Scientist: The target is caspase 8, with this sequence: MDFSRNLYDIGEQLDSEDLASLKFLSLDYIPQRKQEPIKDALMLFQRLQEKRMLEESNLSFLKELLFRINRLDLLITYLNTRKEEMERELQTPGRAQISAYSFSPP

The starting binder is a nanobody: ELQLVESGGGLVQAGGSLTVSCAASGFTLSDDLNGWSRQAPGKERELVAYITRSGRINYEDTVKGRFTISRDNAKNTLYLQMNSLKPEDTAMYYCARVDVDNYGYVYWGQGTQVTVSG

Computed backbone of the complex, before any changes:
């Protein structure tokens, strides 16, 4: 049962700047209003699990998030995923999930 | 009060260059994550680039190598230098402030239109 432990350990390594980046990249899936109570990475992960975007059998969004915020150390350490693997995966058509935001202009 | 005002948009020929700016007031840009997103007619908005408080930069794959994000702390202004423009870059460009000390709360500007003609 490494999934829950890995999420906990990843979350403990993410700082406030990382959290801000992750929330910004997640806006297409968790709109601003629903992000307001999210105060740390573990709460963000819980929200993603509730939306079925993060499960033991589906780590692709979490991996893309960590790759795009340049936390390659977490990809390798906790998800056994190398930079080159992510580069190849995200070049495949339809694999990138961080390409749009929900937005209501003022 | 707190404001983000984009400017510098316009009409440009394919292959050309344009710089858009985002003047911030009511807060200090360098304390936060700052970014650019764009929305083309009939399409979802997409991230273009961002720069973090510590100066780390990220670009969306299709603009990497053509666009440069930068921040002038003395002028409290965020820039997006766009080179080798393509018709696909036509969009309303919005700047964003992501408040790092307020758990990533996002403020958006009103946008500036960039139109690239072939």
């Amino acid at each position: 049962m490494d999934f829950s432990r890995n999420l906990y350990d990843i979350g403990e390594q993410l700082d406030s700047e990382d959290l801000a980046s992750l929330k910004f990249l997640s806006l297409d899936y968790i709109p601003q209003r629903k992000q307001e109570p999210i105060k740390d990475a573990l709460m963000l992960f819980q929200r993603l699990q509730e939306k079925r975007m993060l499960e033991e059998s589906n780590l692709s969004f979490l991996k893309e998030l960590l790759f795009r915020i340049n936390r390659l150390d977490l990809l390798i350490t906790y998800l056994n995923t190398r930079k080159e693997e992510m580069e190849r995966e995200l070049q495949t058509p339809g694999r990138a999930q961080i390409s749009a935001y929900s937005f209501s202009p003022p | 009060e707190l404001q983000l005002v984009e400017s510098g948009g316009g009409l440009v020929q394919a292959g050309g260059s344009l710089t858009v700016s985002c003047a911030a007031s009511g807060f200090t840009l360098s304390d936060d994550l700052n970014g650019w997103s764009r929305q083309a007619p009939g399409k979802e908005r997409e991230l273009v680039a961002y720069i973090t408080r510590s100066g780390r930069i990220n670009y969306e794959d299709t603009v990497k190598g053509r666009f440069t994000i930068s921040r002038d702390n003395a002028k409290n202004t965020l820039y997006l230098q766009m080179n080798s423009l393509k018709p696909e870059d036509t969009a309303m460009y919005y700047c964003a402030r992501v408040d790092v000390d307020n758990y990533g709360y996002v403020y958006w500007g009103q946008g500036t239109q960039v139109t690239v003609s072939g």

How does it sit on the target?

Colleague: The structures and all changes in binding are predictions, not measurements. Numbering is sequential along each chain, with no antibody scheme.

The binder's L33, L47, Y50, A96, V98, V106 and W108 gather around target F24, which lies on a helix. CDR2 makes polar contacts with target E17 and R68, while CDR3 reaches target K23, Q32 and K39. The framework around binder R45 meets the loop carrying target Y101.

Scientist: What does V100Y/Y103F do?

Colleague: Predicted affinity falls sharply. In the parent's CDR3, V100 rests against target S16 and E17, while Y103 lies against target K39 and hydrogen-bonds through its backbone to target K23. The variant has no reliable placement, and the added bulk at 100 cannot be separated from the missing hydroxyl at 103.

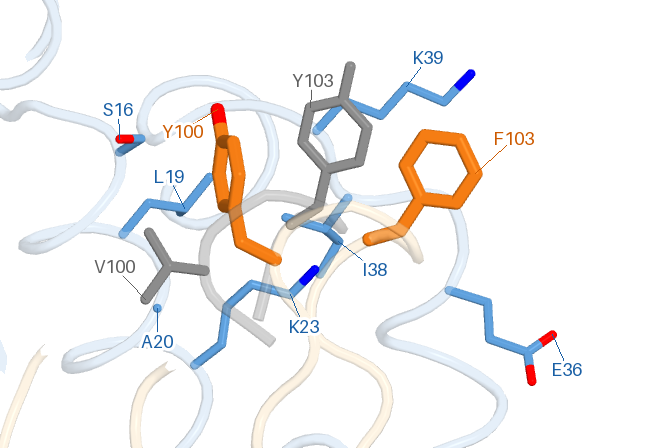
V100Y/Y103F near target S16, K23 and K39, with old side chains gray, new ones orange and target residues blue. Each close-up shows one of several predicted models, with close polar atoms joined by dashes; some don't hold up in repeat predictions, and the text doesn't count them.

Scientist: And V106I?

Colleague: It comes out ahead in the prediction and becomes the parent. This CDR3 residue keeps its backbone hydrogen bond to target Q32, but now packs against target L27 instead of F24 and Q32. Binder W108 also gains contact with target L27 and Q32, although binder R45 and R53 lose hydrogen bonds. The extra carbon may fill this hydrophobic patch better.

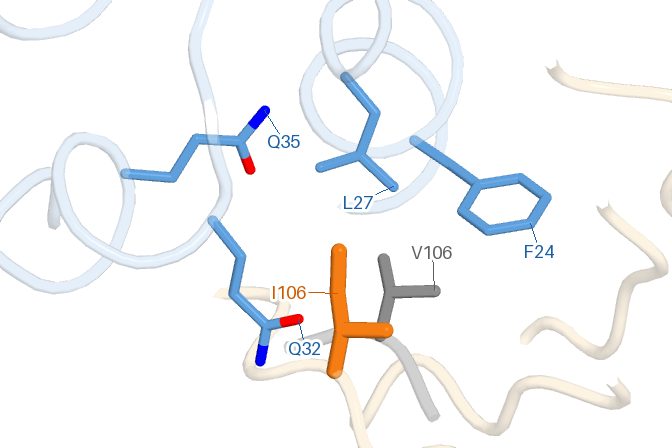
V106I beside target F24, L27 and Q32.

Scientist: How about L33F/R56Y?

Colleague: That is expected to be a weaker binder. In CDR1, F33 still touches target S21 and F24 but loses target A20. In CDR2, Y56 trades a salt bridge with target E17 for packing on target N70, and binder T52 loses its hydrogen bond to that glutamate. Either mutation could be responsible.

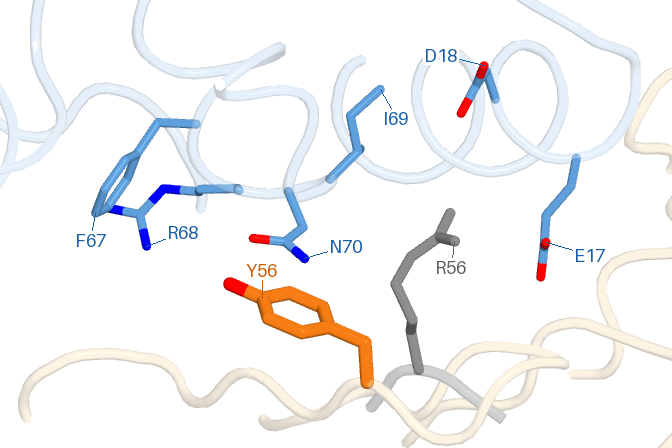
R56Y with target E17, D18 and N70.

Scientist: What happens with S54G/Y103D?

Colleague: It lands far behind in the prediction, with no dependable pose. Glycine removes the CDR2 hydroxyl that bonds to target E17, and aspartate removes the ring lying against target K39. Both losses could matter.

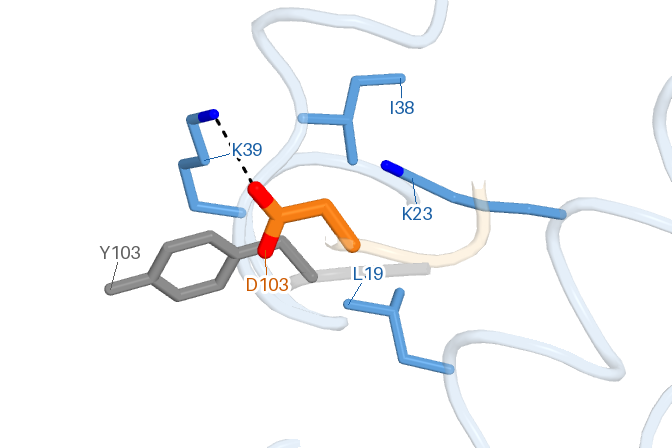
Y103D near target L19, K23 and K39.

Scientist: And S54Y/Y103E, at the same positions?

Colleague: Predicted binding is much weaker, and the new contacts are uncertain. Tyrosine may be too large to stand in for serine at target E17. Glutamate might seem a natural partner for target K23 and K39, but nearby opposite charges do not guarantee a salt bridge.

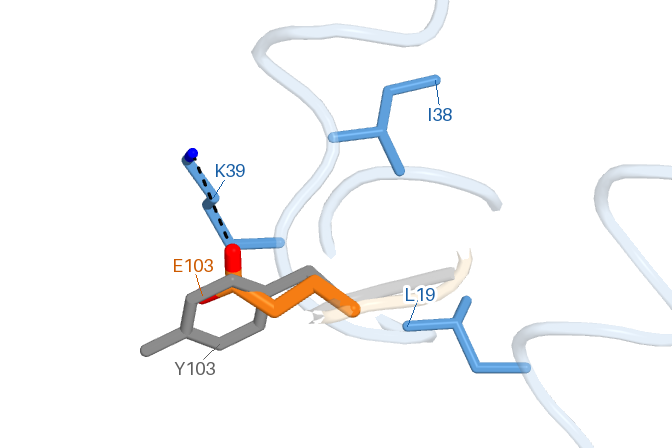
Y103E alongside target L19, I38 and K39.

Scientist: How does S54H/A96L fare?

Colleague: It is predicted to destabilize the complex considerably. H54 still hydrogen-bonds to target E17, and L96 in CDR3 still meets target F24. However, the binder shifts, and its D61 loses a salt bridge with target R68. Perhaps the larger side chains fit only by displacing the rest.

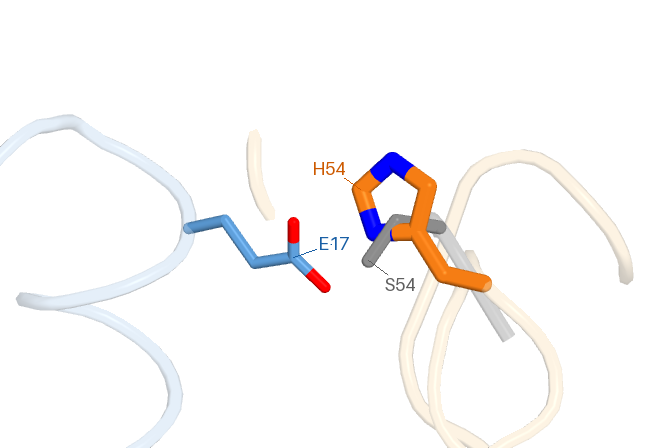
S54H next to target E17.

Scientist: What about A96F/G104W?

Colleague: Predicted affinity drops steeply, and no clear binding mode emerges. In the parent's CDR3, A96 sits against target F24, and G104 just grazes target A20 and K23. There may be too little room for a ring at either position.

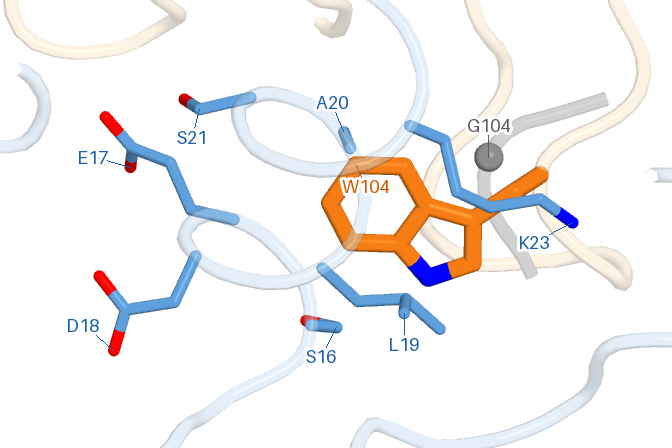
G104W, overlaid on the parent's pose, near target A20 and K23.

Scientist: What does Y103P do alone?

Colleague: It is expected to be a far weaker binder, and it cannot be placed with confidence. Proline removes the aromatic contact with target K39. It also lacks an amide hydrogen and restricts the backbone, which could disturb the hydrogen bond to target K23.

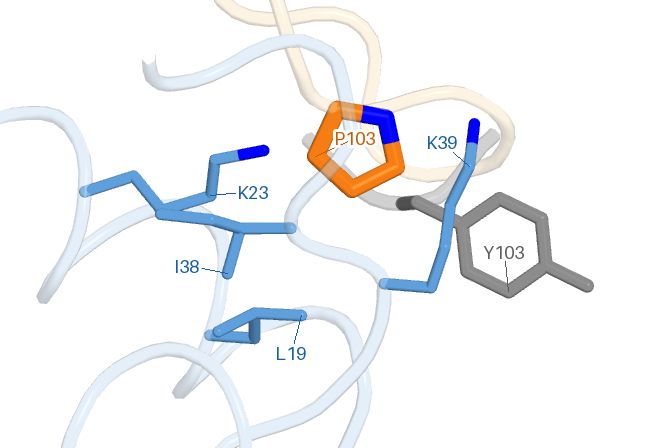
Y103P with target K23, I38 and K39.

Scientist: And V98W/V100Y?

Colleague: The prediction puts it far behind, without a trustworthy pose. The parent's CDR3 valines lie along a helix, V98 on target A20 and F24, and V100 on target S16 and E17. Large aromatics may crowd that surface, though neither mutation is isolated here.

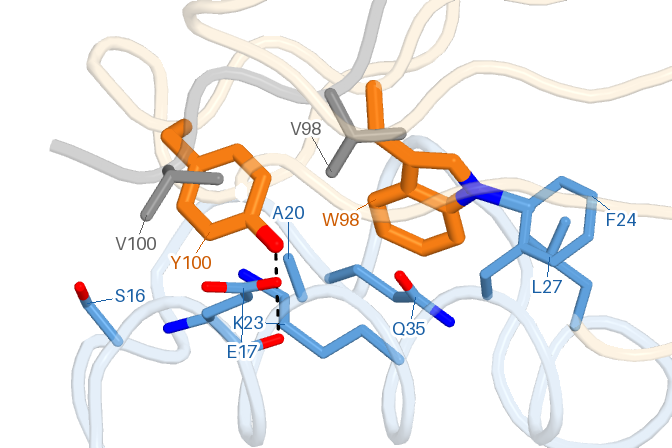
V98W/V100Y beside target S16, E17, A20 and F24.

Scientist: How does A96I/G104Y compare with the parent?

Colleague: The complex is predicted to be much less stable, and its geometry is unresolved. Isoleucine adds a branched side chain where alanine meets target F24, and tyrosine adds a ring close to target A20 and K23. Crowding is again plausible.

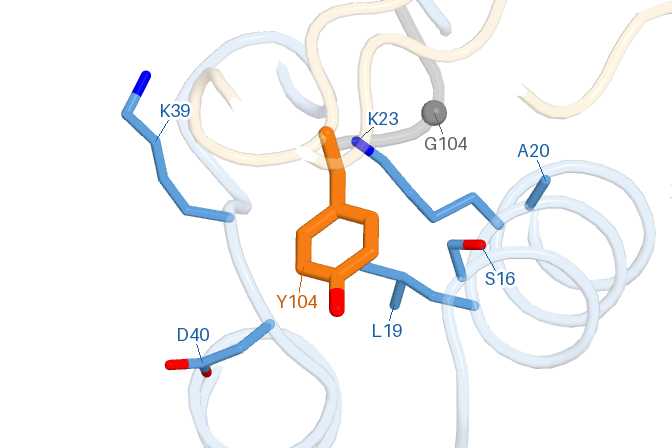
G104Y among target A20, K23 and K39.

Scientist: What comes of L33V/Y50F?

Colleague: Predicted affinity rises, and both mutations join V106I in the parent. V33 keeps target A20 but gives up target S21 and F24. In CDR2, F50 covers target S21, F24 and L25 just as tyrosine does. Binder L47 gains target L25, and binder R53 regains a backbone hydrogen bond to target E17. Trimming may let the neighbours settle closer, but the credit belongs to the pair.

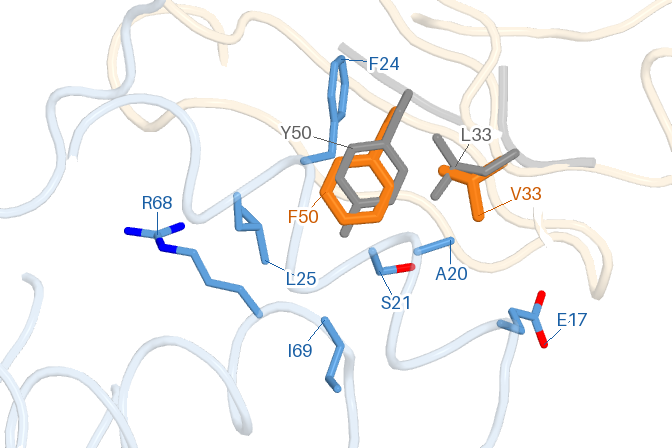
L33V/Y50F near target A20, S21, F24 and L25.

Scientist: What about Y103W?

Colleague: It comes out behind in the prediction. Tryptophan keeps both the backbone bond to target K23 and the packing on target K39. Binder V33 slips off target A20, but the contacts do not clearly explain the decline.

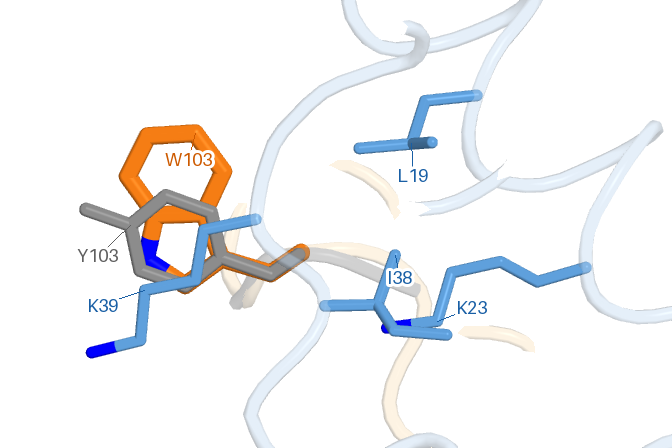
Y103W beside target L19, K23 and K39.

Scientist: And V100Q/Y103E?

Colleague: Expected binding weakens greatly, with no convincing pose. A compact hydrophobic contact with target S16 and E17 and an aromatic one with target K39 both give way to flexible polar side chains, which may pack less well.

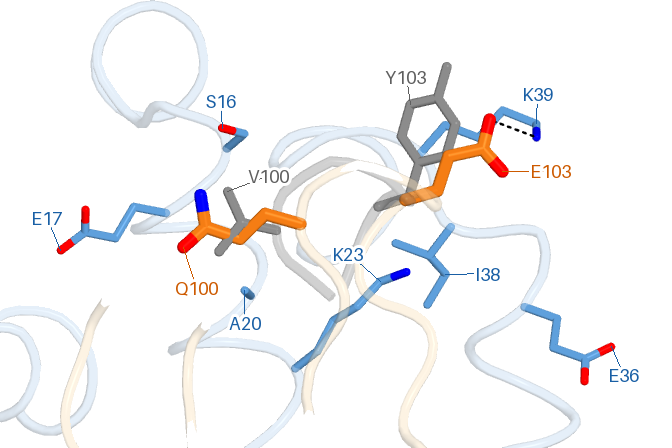
V100Q/Y103E with target S16, E17 and K39.

Scientist: How does G104V do by itself?

Colleague: It is predicted to destabilize the complex severely, leaving the binder's position uncertain. Glycine only brushes target A20 and K23, yet this trial shows that it matters in its own right. The loop probably needs either its small size or the backbone angles it permits.

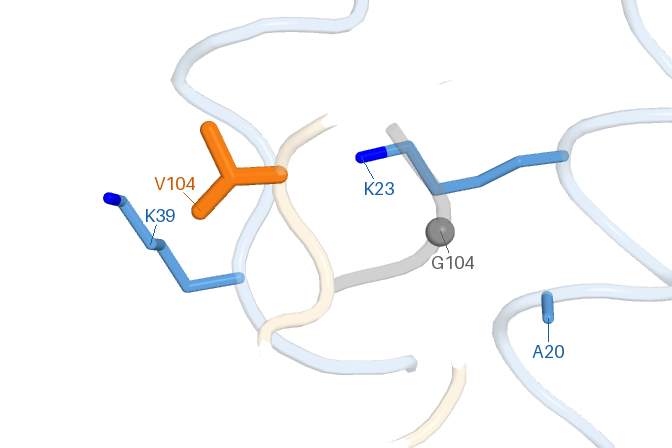
G104V, superimposed on the parent's pose, near target A20, K23 and K39.

Scientist: What does F50Y/Y103G give?

Colleague: A large fall in predicted affinity. Y50 touches the same residues as phenylalanine. G103 keeps the backbone bond to target K23 but loses target K39, and binder R56 loses the parent's salt bridge with target D18. This suggests that the ring at 103 matters, although the restored hydroxyl at 50 may share the cost.

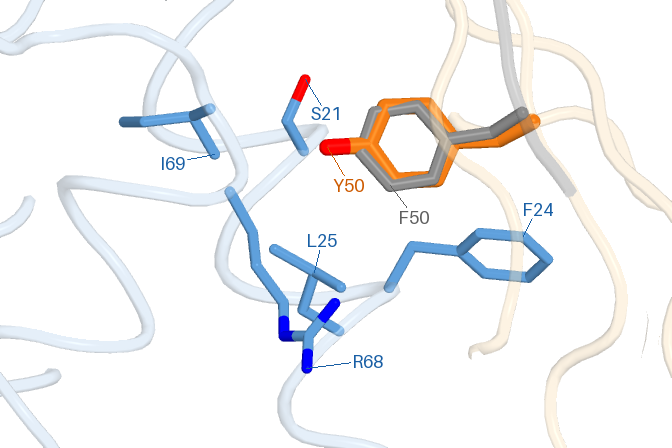
F50Y alongside target S21, F24 and L25.

Scientist: How about R56Y/Y59D?

Colleague: It is expected to be a stronger binder, and it becomes the parent. Y56 packs against target I69 and N70, replacing a salt bridge to target D18 and a hydrogen bond to the backbone of target I69. Also in CDR2, Y59 only skims target R68, and D59 has no lasting contact. Binder L47 gains backbone hydrogen bonds to target S99 and A100, while V33, F50 and T52 give up contacts on the target helix. Since R56Y falls behind when paired with L33F in an earlier parent, its value may depend on context.

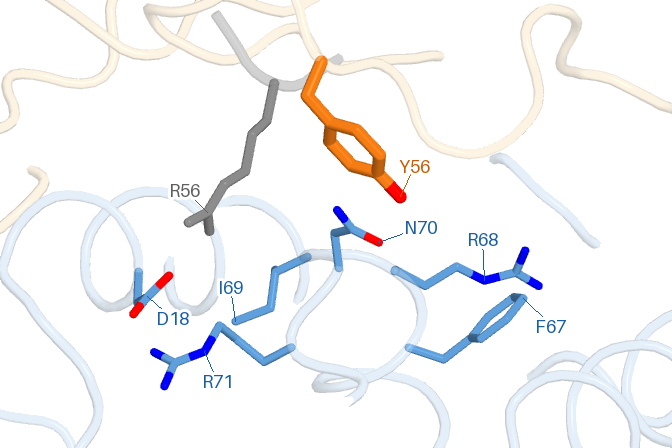
R56Y near target D18, I69 and N70.

Scientist: And F50Y/N58Y?

Colleague: Predicted affinity falls. Y50 adds target S21 and a hydrogen bond to the backbone of target R68. Y58, also in CDR2, keeps asparagine's contacts with target R68 and adds target L25. But binder L47 and V63 lose their backbone bonds to the target's S99–A100 stretch, which may outweigh the local gains.

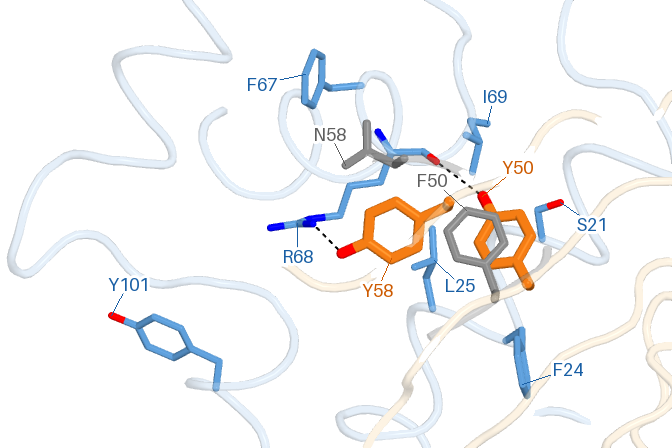
F50Y/N58Y with target S21, L25 and R68.

Scientist: Which design ranks highest overall?

Colleague: The one carrying L33V/Y50F/R56Y/Y59D/V106I, which has a confidently modelled interface and is predicted to bind far more strongly than the start.

Its sequence is: ELQLVESGGGLVQAGGSLTVSCAASGFTLSDDVNGWSRQAPGKERELVAFITRSGYINDEDTVKGRFTISRDNAKNTLYLQMNSLKPEDTAMYYCARVDVDNYGYIYWGQGTQVTVSG

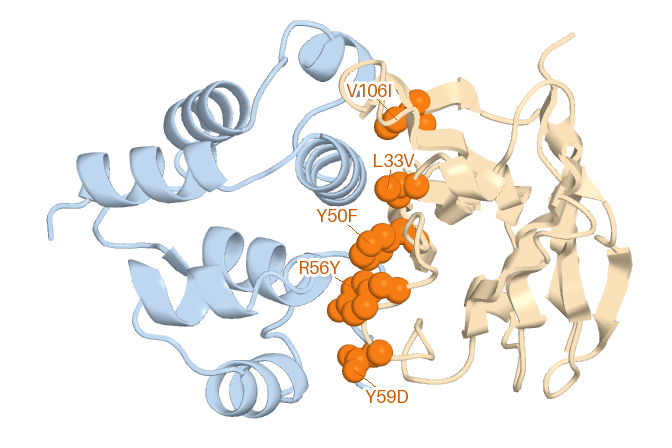
The final complex, with the target pale blue, the binder pale orange and side chains that differ from the start as orange spheres.

Scientist: So what does this target want from a binder?

Colleague: The predictions favor a closely fitted hydrophobic surface over target F24, L25 and L27, supplied by binder L47, F50, A96, V98, I106 and W108. Isoleucine at 106 is the only gain shown alone. Valine at 33 with phenylalanine at 50, and tyrosine at 56 with aspartate at 59, are supported as pairs.

Around that core, they favor polar contacts from binder R53 to target E17 and from binder N58 to target R68, plus framework backbone bonds to target S99 and A100. In CDR3, they prefer alanine at 96, compact valines at 98 and 100, tyrosine at 103 against target K39, and glycine at 104.

They argue against replacing binder Y103 or G104 and, on the evidence of paired mutations, against enlarging 54, 96, 98 or 100 or adding local contacts at the expense of the framework's backbone bonds.